Side-chain recognition between a minibinder and a resolvase domain protein

The surface covered by this binder, on a resolvase domain protein from Desulfurellales, was mostly helical. One helix presented proline, valine, methionine and tyrosine among acidic side chains, and a tryptophan and a lysine from another helix lay alongside.

Target sequence: MGKIYGYIQYDSEADRIVQKAAIDKFVKSKYGIASDGIEYLEENVKPYISWKNRQLGKELLPKLEEGDVLVVSESKRLGSSSPEIDVFLMYATDKGAEVYEAKLDTKISGY

Starting minibinder, 64 residues: SELRRLEREFERILERFFEALEEGKPDSVLKELFRELLPVRREIRRARRELRRSAGGEEEEEEQ

This is the structural model for those sequences.
């Protein structure tokens, strides 16, 4: 199995903690892997900053390889608008990665 | 080649997408540009798959 990444875009510590808990729970439930088996990228950035201009696009997306898993608490954390998020998901899918949103227990990659 | 032509077309549309995003264009404009990307992406994936089959005859078919 490839690497498991957790991504958090947050505005406050409370927001960060809630997202981390959701991701930890999802990964434990689905894969049986504890929090220390997740490689987190956490960014204190405004939600209107596109993923291309975040570490998400500059560092995490280029690292994704076939079989990797990326988990976010909810899809809106991946970008500034729905069409922009769709572009991110398209790229992640092309790399062979799967992307999940933990709150809805849903795979959101798959184009 | 056809694959290189498709890749250049994809890049042109993508540049327009991120320019529109930076300019604050409405979601309807961004959605239209994304819709333009999808058929080009599909053709690129098809062309890459065809090249693998042509070049390698011995490789197993990739699941899509």
């Amino acid at each position: 199995m490839g690497k498991i990444y957790g991504y958090i875009q947050y505005d406050s510590e409370a927001d960060r903690i809630v997202q981390k808990a959701a991701i930890d729970k999802f990964v434990k439930s689905k894969y049986g892997i504890a929090s220390d088996g997740i490689e987190y990228l956490e960014e204190n950035v405004k939600p209107y900053i596109s993923w291309k201009n975040r570490q998400l696009g500059k560092e995490l997306l280029p690292k994704l390889e076939e079989g990797d898993v990326l988990v976010v608490s909810e899809s809106k954390r991946l970008g500034s608008s729905s069409p922009e998020i769709d572009v991110f998901l398209m790229y992640a899918t092309d790399k062979g990665a799967e992307v999940y949103e933990a709150k809805l227990d849903t795979k959101i990659s798959g184009y | 080649s056809e694959l290189r032509r498709l890749e250049r077309e994809f890049e042109r549309i993508l540049e327009r997408f991120f320019e529109a995003l930076e300019e604050g264009k409405p979601d309807s404009v961004l959605k239209e540009l994304f819709r333009e990307l999808l058929p080009v992406r599909r053709e690129i994936r098809r062309a890459r798959r065809e090249l693998r089959r042509s070049a390698g005859g011995e490789e197993e078919e990739e699941e899509q």

All structures and binding effects described here were computed with a model rather than measured.

At the start, the binder's first helix placed F10, L14, F17, F18 and L21 against a patch comprising target W51, K52, P83, E84, V87, M90 and Y91. Its second helix gathered D27, L30 and K31 around target P83, laid F34 beside target V87 and M90, and paired R41 and R45 with target D94. Each candidate was made from, and compared with, the best design so far, called the parent sequence.

1. In this binder, E22T was not predicted to alter binding. The glutamate, on the first helix, had only grazed target N53, and the shorter threonine made no lasting contact, so there was apparently little to lose. The substitution was not kept.

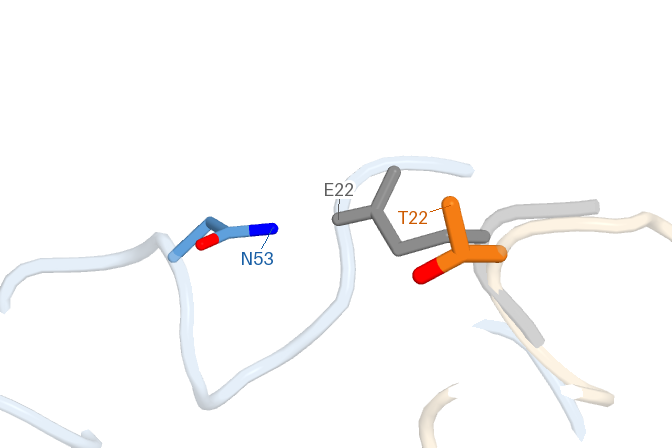
E22T beside target N53, with the old side chain in gray, the new one in orange and the target in blue. In every panel, a dashed line is a polar contact in that particular model; the text counts only contacts that most of the models share.

2. S54G appeared inconsequential for predicted binding. Neither residue engaged the target from this position on the second helix. Glycine generally destabilizes helices, but no such cost was evident here. The parent sequence kept its serine.

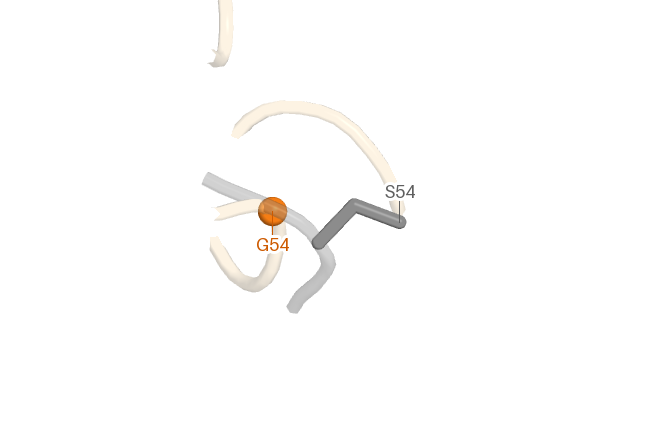
S54G, with no target residue near enough to be drawn.

3. Under L21N and R41E together, predicted affinity fell sharply, and both were discarded. Binder L21 had rested against target E84, while R41 had touched target M90 and Y111, formed a salt bridge with D94 and hydrogen-bonded to the Y111 backbone. The candidate could not be placed reliably on the target, leaving its contacts unknown. Charge reversal beside D94 and loss of nonpolar surface beside E84 were both plausible causes.

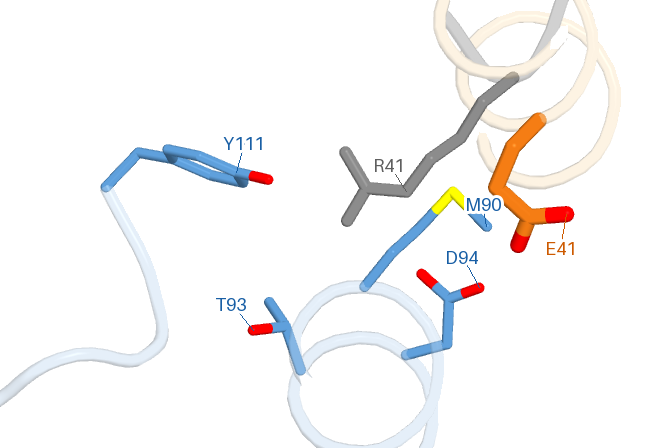
R41E, one of the two substitutions, with target M90, T93, D94 and Y111.

4. With E36Q, the modelled binder gripped the target about as well as before. This second-helix position had no persistent partner on the target as either acid or amide, which probably explained the indifference to its charge. The parent sequence was unchanged.

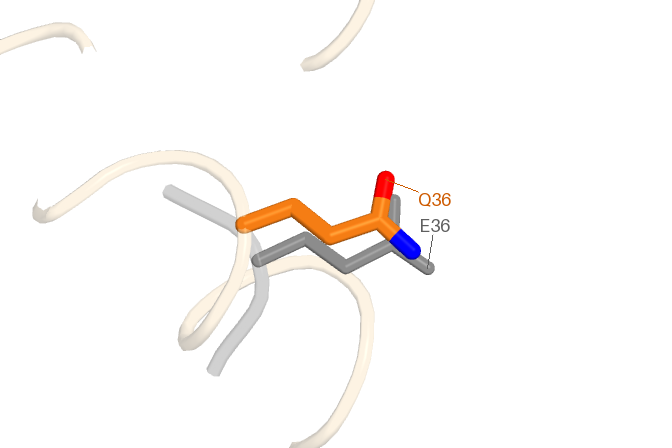
E36Q, with no target residue close enough to show.

5. E22L, when compared with the parent sequence, produced equivalent computed binding and was not adopted. The glancing contact with target N53 disappeared, and leucine found nothing in its place. Together with the threonine result, this suggested that position 22 contributed little to recognition.

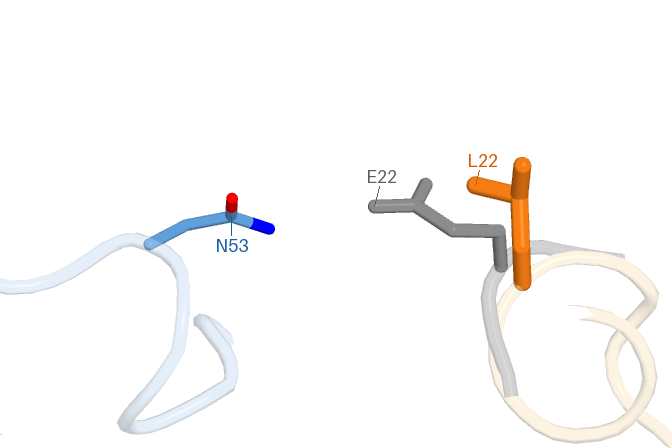
E22L beside target N53.

6. The computed outcome of L14D with R48K was positive for binding. On the first helix, L14 had leaned against target Y91. The aspartate instead hydrogen-bonded to that tyrosine and formed a salt bridge with target K52. Elsewhere, binder F10 gained contact with target Y91, and binder R41 settled against target D94. Position 48 made no stable target contact before or after. A carboxylate serving two polar partners was therefore the likelier explanation, although neither substitution was tested alone. Both entered the parent sequence.

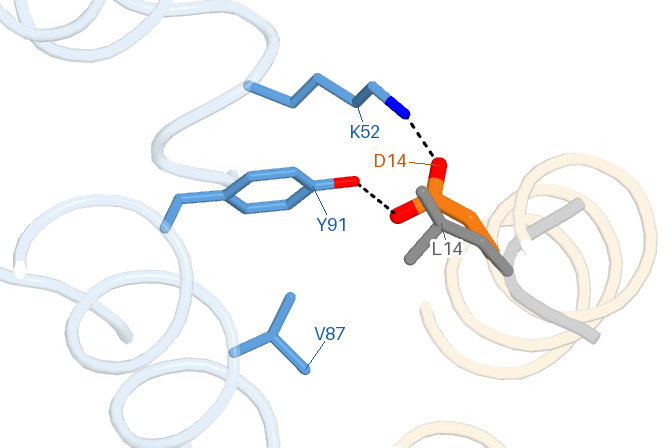
L14D with target K52, V87 and Y91.

7. In the new parent sequence, L21V left predicted binding essentially unaltered. Leucine had lain against target E84, whereas valine only brushed S50, S80 and E84. A smaller branched hydrocarbon seemed adequate at this edge of the site, but it offered no advantage, and leucine stayed.

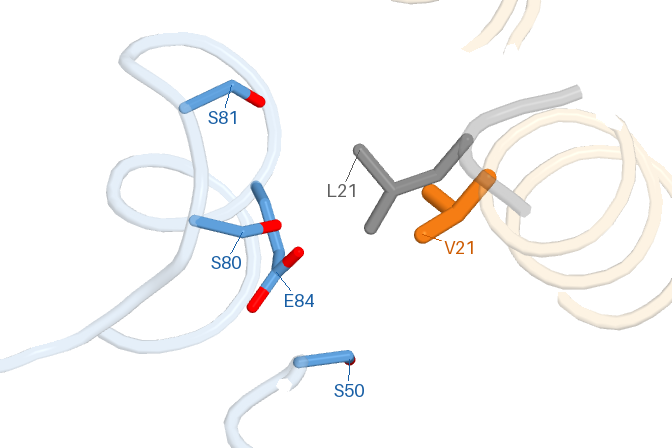
L21V with target S50, S80, S81 and E84.

8. D27Y appeared severely detrimental to modelled binding and was rejected. Tyrosine, like aspartate, met target P83 from the second helix, although binder K31 lost its contact with that proline. These changes hardly accounted for so large a decline. Since P83 lay at the start of a target helix, where negative charge is often favorable, removal of the carboxylate may have mattered.

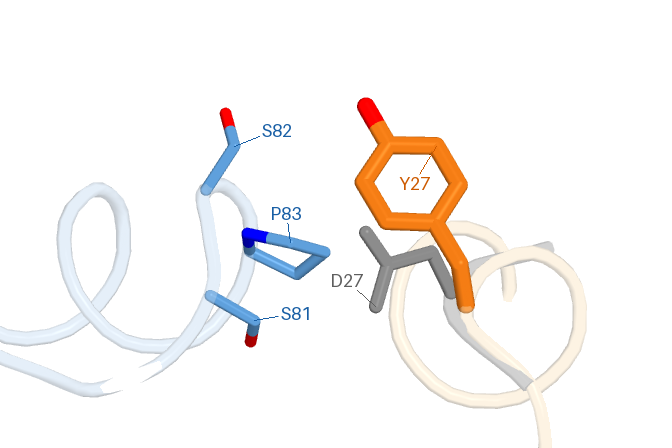
D27Y with target S81, S82 and P83.

9. Under R41L, computed affinity for the target went down. Leucine preserved the contact with target M90 but could not reproduce arginine's salt bridge to D94. Binder L37 newly reached M90, and binder R45 gained a hydrogen bond to the target Y111 backbone, without making up the difference. Arginine's charged tip thus seemed to matter, and R41 was retained.

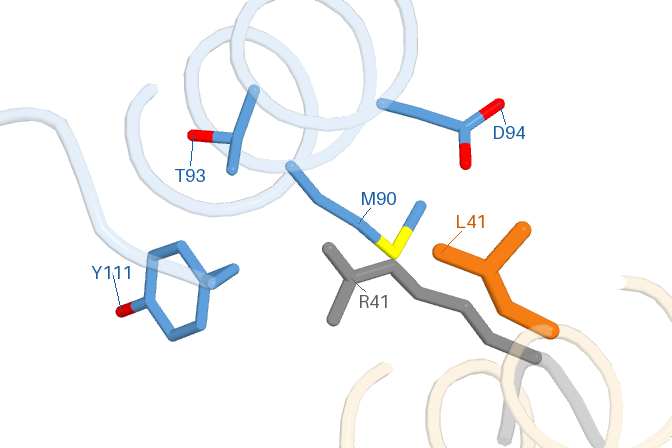
R41L with target M90, T93, D94 and Y111.

10. With D27E and R41E, the binder was predicted to grip the target far less well. E27 still met target P83 and E41 still met M90, but E41 also put a negative charge near target D94, where a salt bridge had been. Added contacts from binder L37 to target V87 and M90, and from binder L38 to M90, did not compensate. Repulsion was a likely contributor, though its share could not be separated from that of the longer acid at position 27. Neither substitution was kept.

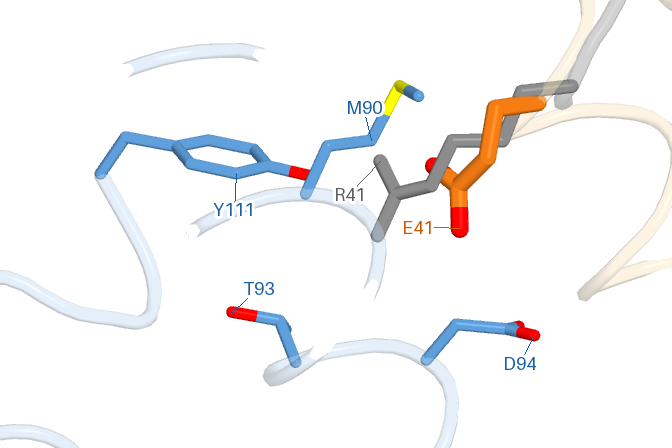
R41E, one member of the pair, with target M90, T93, D94 and Y111.

11. K31Y, set against the parent sequence, gave equivalent predicted binding. Lysine had touched target P83. Tyrosine kept that contact, extended to S82 and hydrogen-bonded to D86. The extra interactions brought no evident gain, perhaps because a hydrogen bond to an exposed carboxylate largely replaces one made by water. Lysine remained.

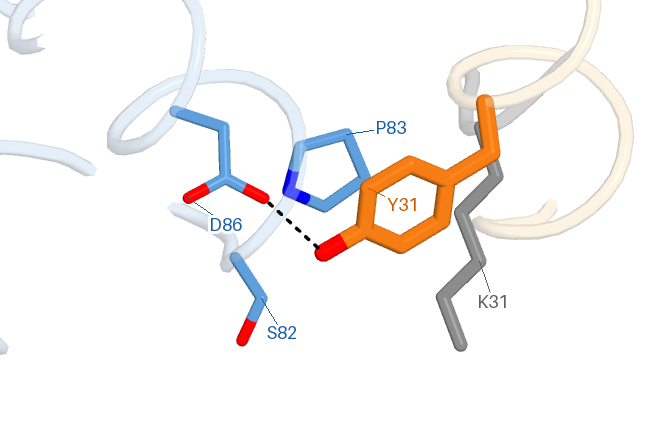
K31Y with target S82, P83 and D86.

12. For F34L, the computed outcome was negative for binding. From the second helix, the phenylalanine had spanned target D86, V87, M90 and Y111, of which leucine reached only D86. Binder L37 picked up contact with M90, but the broad aromatic ring apparently covered this largely nonpolar patch better. The parent sequence kept F34.

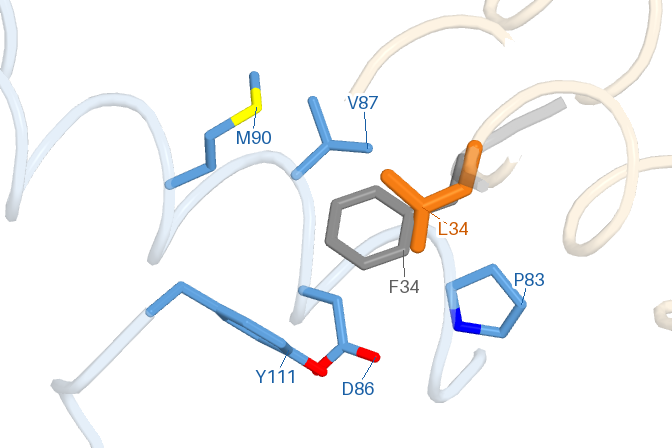
F34L with target P83, D86, V87, M90 and Y111.

13. In this binder, D27S greatly reduced predicted binding and was set aside. Serine scarcely reached target P83, against which aspartate had rested. A small neutral residue and a large one had now both fared badly, so bulk alone was an unlikely explanation. The results fitted a preference for aspartate's charge and shape near the start of the target helix, although no salt bridge or hydrogen bond was seen to confirm it.

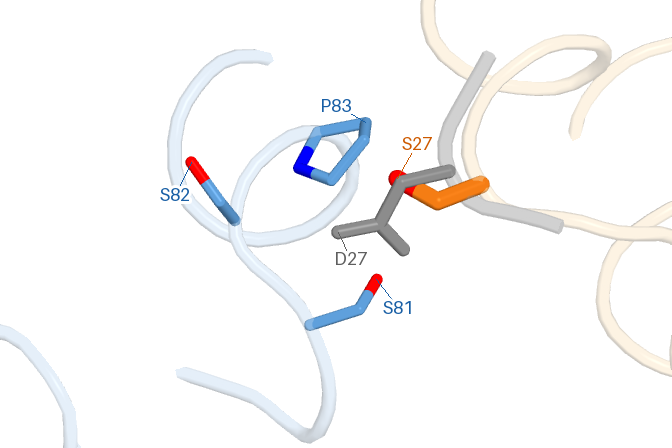
D27S with target S81, S82 and P83.

14. R41Y appeared strongly detrimental to computed binding. Tyrosine lay against target M90 and Y111 and hydrogen-bonded to the M90 backbone, and binder L38 also reached M90. However, the salt bridge from position 41 to target D94 was gone, as was the contact of binder D27 with target P83. As with leucine, neutral contacts seemed a poor exchange for the ion pair, and the rigid ring may also have shifted the second helix. Arginine again stayed.

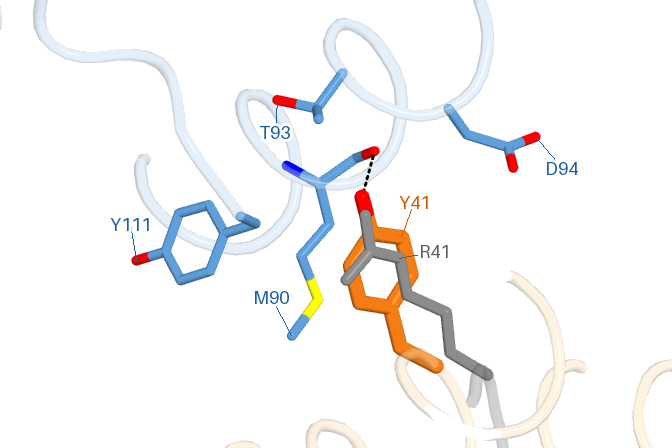
R41Y with target M90, T93, D94 and Y111.

15. Under D14F and L21A, expected affinity dropped steeply, and the pair was discarded. No trustworthy bound arrangement emerged, so the new contacts could not be described. Phenylalanine was chemically unable to replace aspartate's salt bridge to target K52 or its hydrogen bond to Y91, and alanine lacked leucine's reach toward E84. This candidate alone could not apportion the loss.

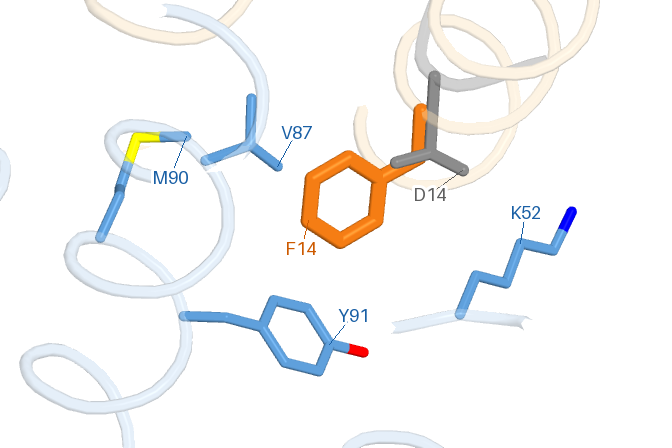
D14F with target K52, V87, M90 and Y91.

16. With L21A alone, the modelled binder held the target less well, and leucine was retained. The contact with target E84 vanished, presumably because a methyl group was too short to maintain it. The decline was smaller than in the preceding candidate, implying that D14F had added damage of its own there.

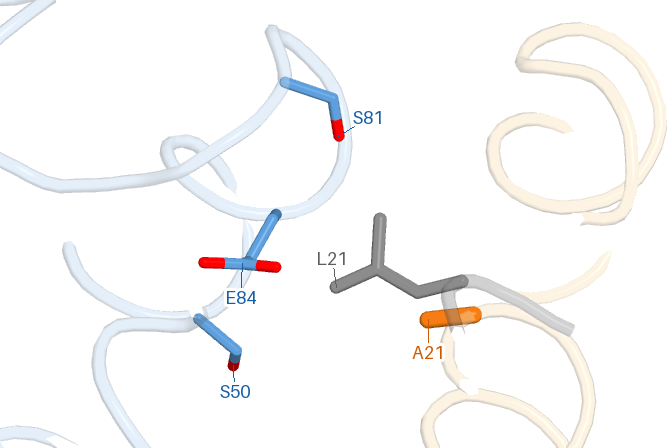
L21A with target S50, S81 and E84.

17. L21H, compared with the parent sequence, produced looser predicted binding and was not carried forward. Histidine maintained contact with target E84 and added a hydrogen bond to S80, so the contacts did not explain the result. Given that valine was tolerated and alanine was not, the position seemed to prefer an aliphatic side chain of moderate size.

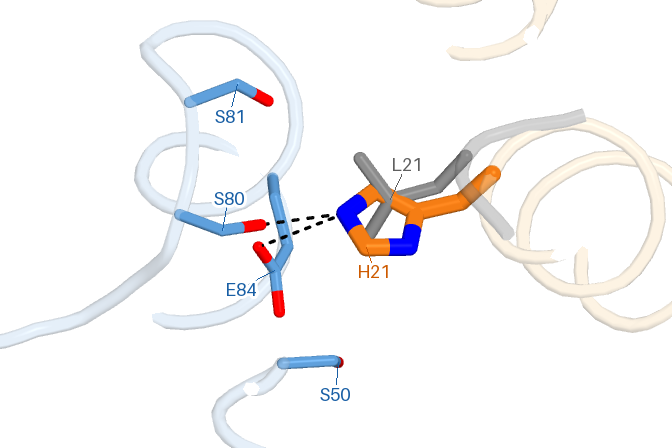
L21H with target S50, S80, S81 and E84.

18. The computed effect of F18S was strongly negative for binding. The first-helix phenylalanine had nestled against target W51, K52 and V87, linking two helical segments of the site. Serine offered only a hydrogen bond to K52, which probably could not repay the loss of so much buried nonpolar surface. F18 remained.

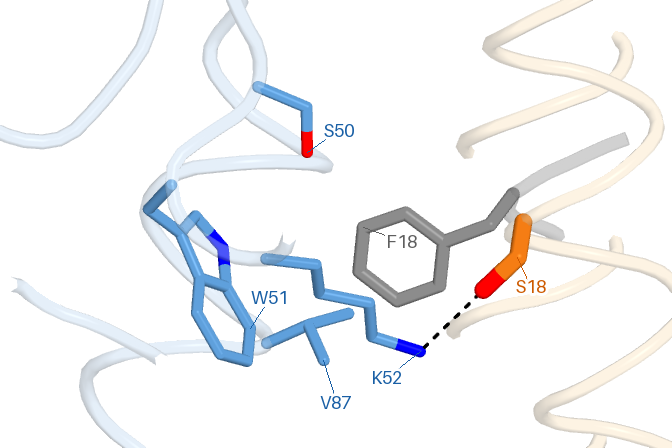
F18S with target S50, W51, K52 and V87.

19. In this binder, F10A boosted predicted binding. The first-helix phenylalanine had contacted target M90 and Y91, whereas alanine had no lasting target contact. The gains lay on the second helix: binder L37 and L38 closed onto M90, and R41 came to rest against Y91 instead of D94 while preserving its salt bridge to D94. Removing the ring may have let that helix seat more favorably, although similar M90 contacts had also appeared in poorer candidates. The substitution was kept.

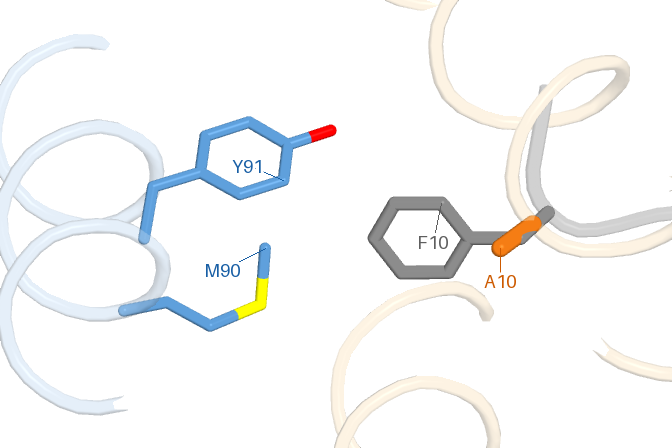
F10A with target M90 and Y91.

The best design overall carried F10A, L14D and R48K. It was predicted to bind far better than the starting sequence, and its interface was modelled with confidence.

Final sequence: SELRRLEREAERIDERFFEALEEGKPDSVLKELFRELLPVRREIRRAKRELRRSAGGEEEEEEQ

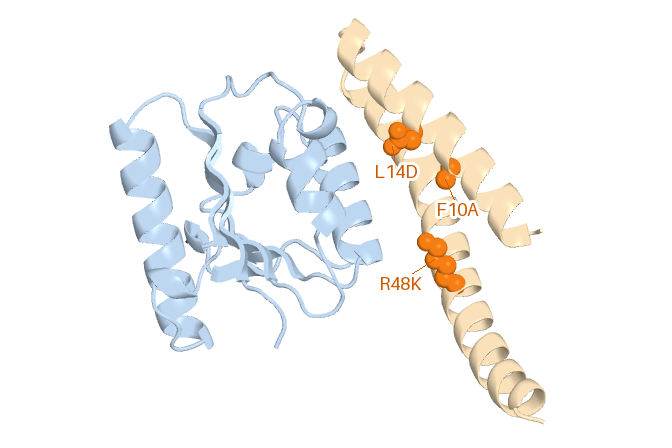
The final complex, with the target in pale blue, the binder in pale orange and the side chains that differ from the start as orange spheres.

The predictions favored an aromatic center bordered by well-matched charges. Binder F18 covered target W51, K52 and V87, and binder F34 covered target D86, V87, M90 and Y111. Binder F17 and L30 adjoined target P83 but were never varied. Around this center, the favored design had aspartate at position 14 facing target K52 and Y91, aspartate at 27 beside target P83, and arginine at 41 paired with target D94, supported by the untested R45. Position 21 was best served by leucine or valine. At position 10, alanine was preferred to phenylalanine, with binder L37 and L38 helping to cover target M90.

The predictions argued against shrinking F18 or F34, replacing D27 or R41 with neutral residues, and putting alanine or histidine at position 21. Paired substitutions also cast doubt on an acid at 41 and a phenylalanine at 14. The changes tried at 22, 31, 36 and 54 made little difference, and new hydrogen bonds at 18, 21 and 41 did not compensate for the side chains they displaced.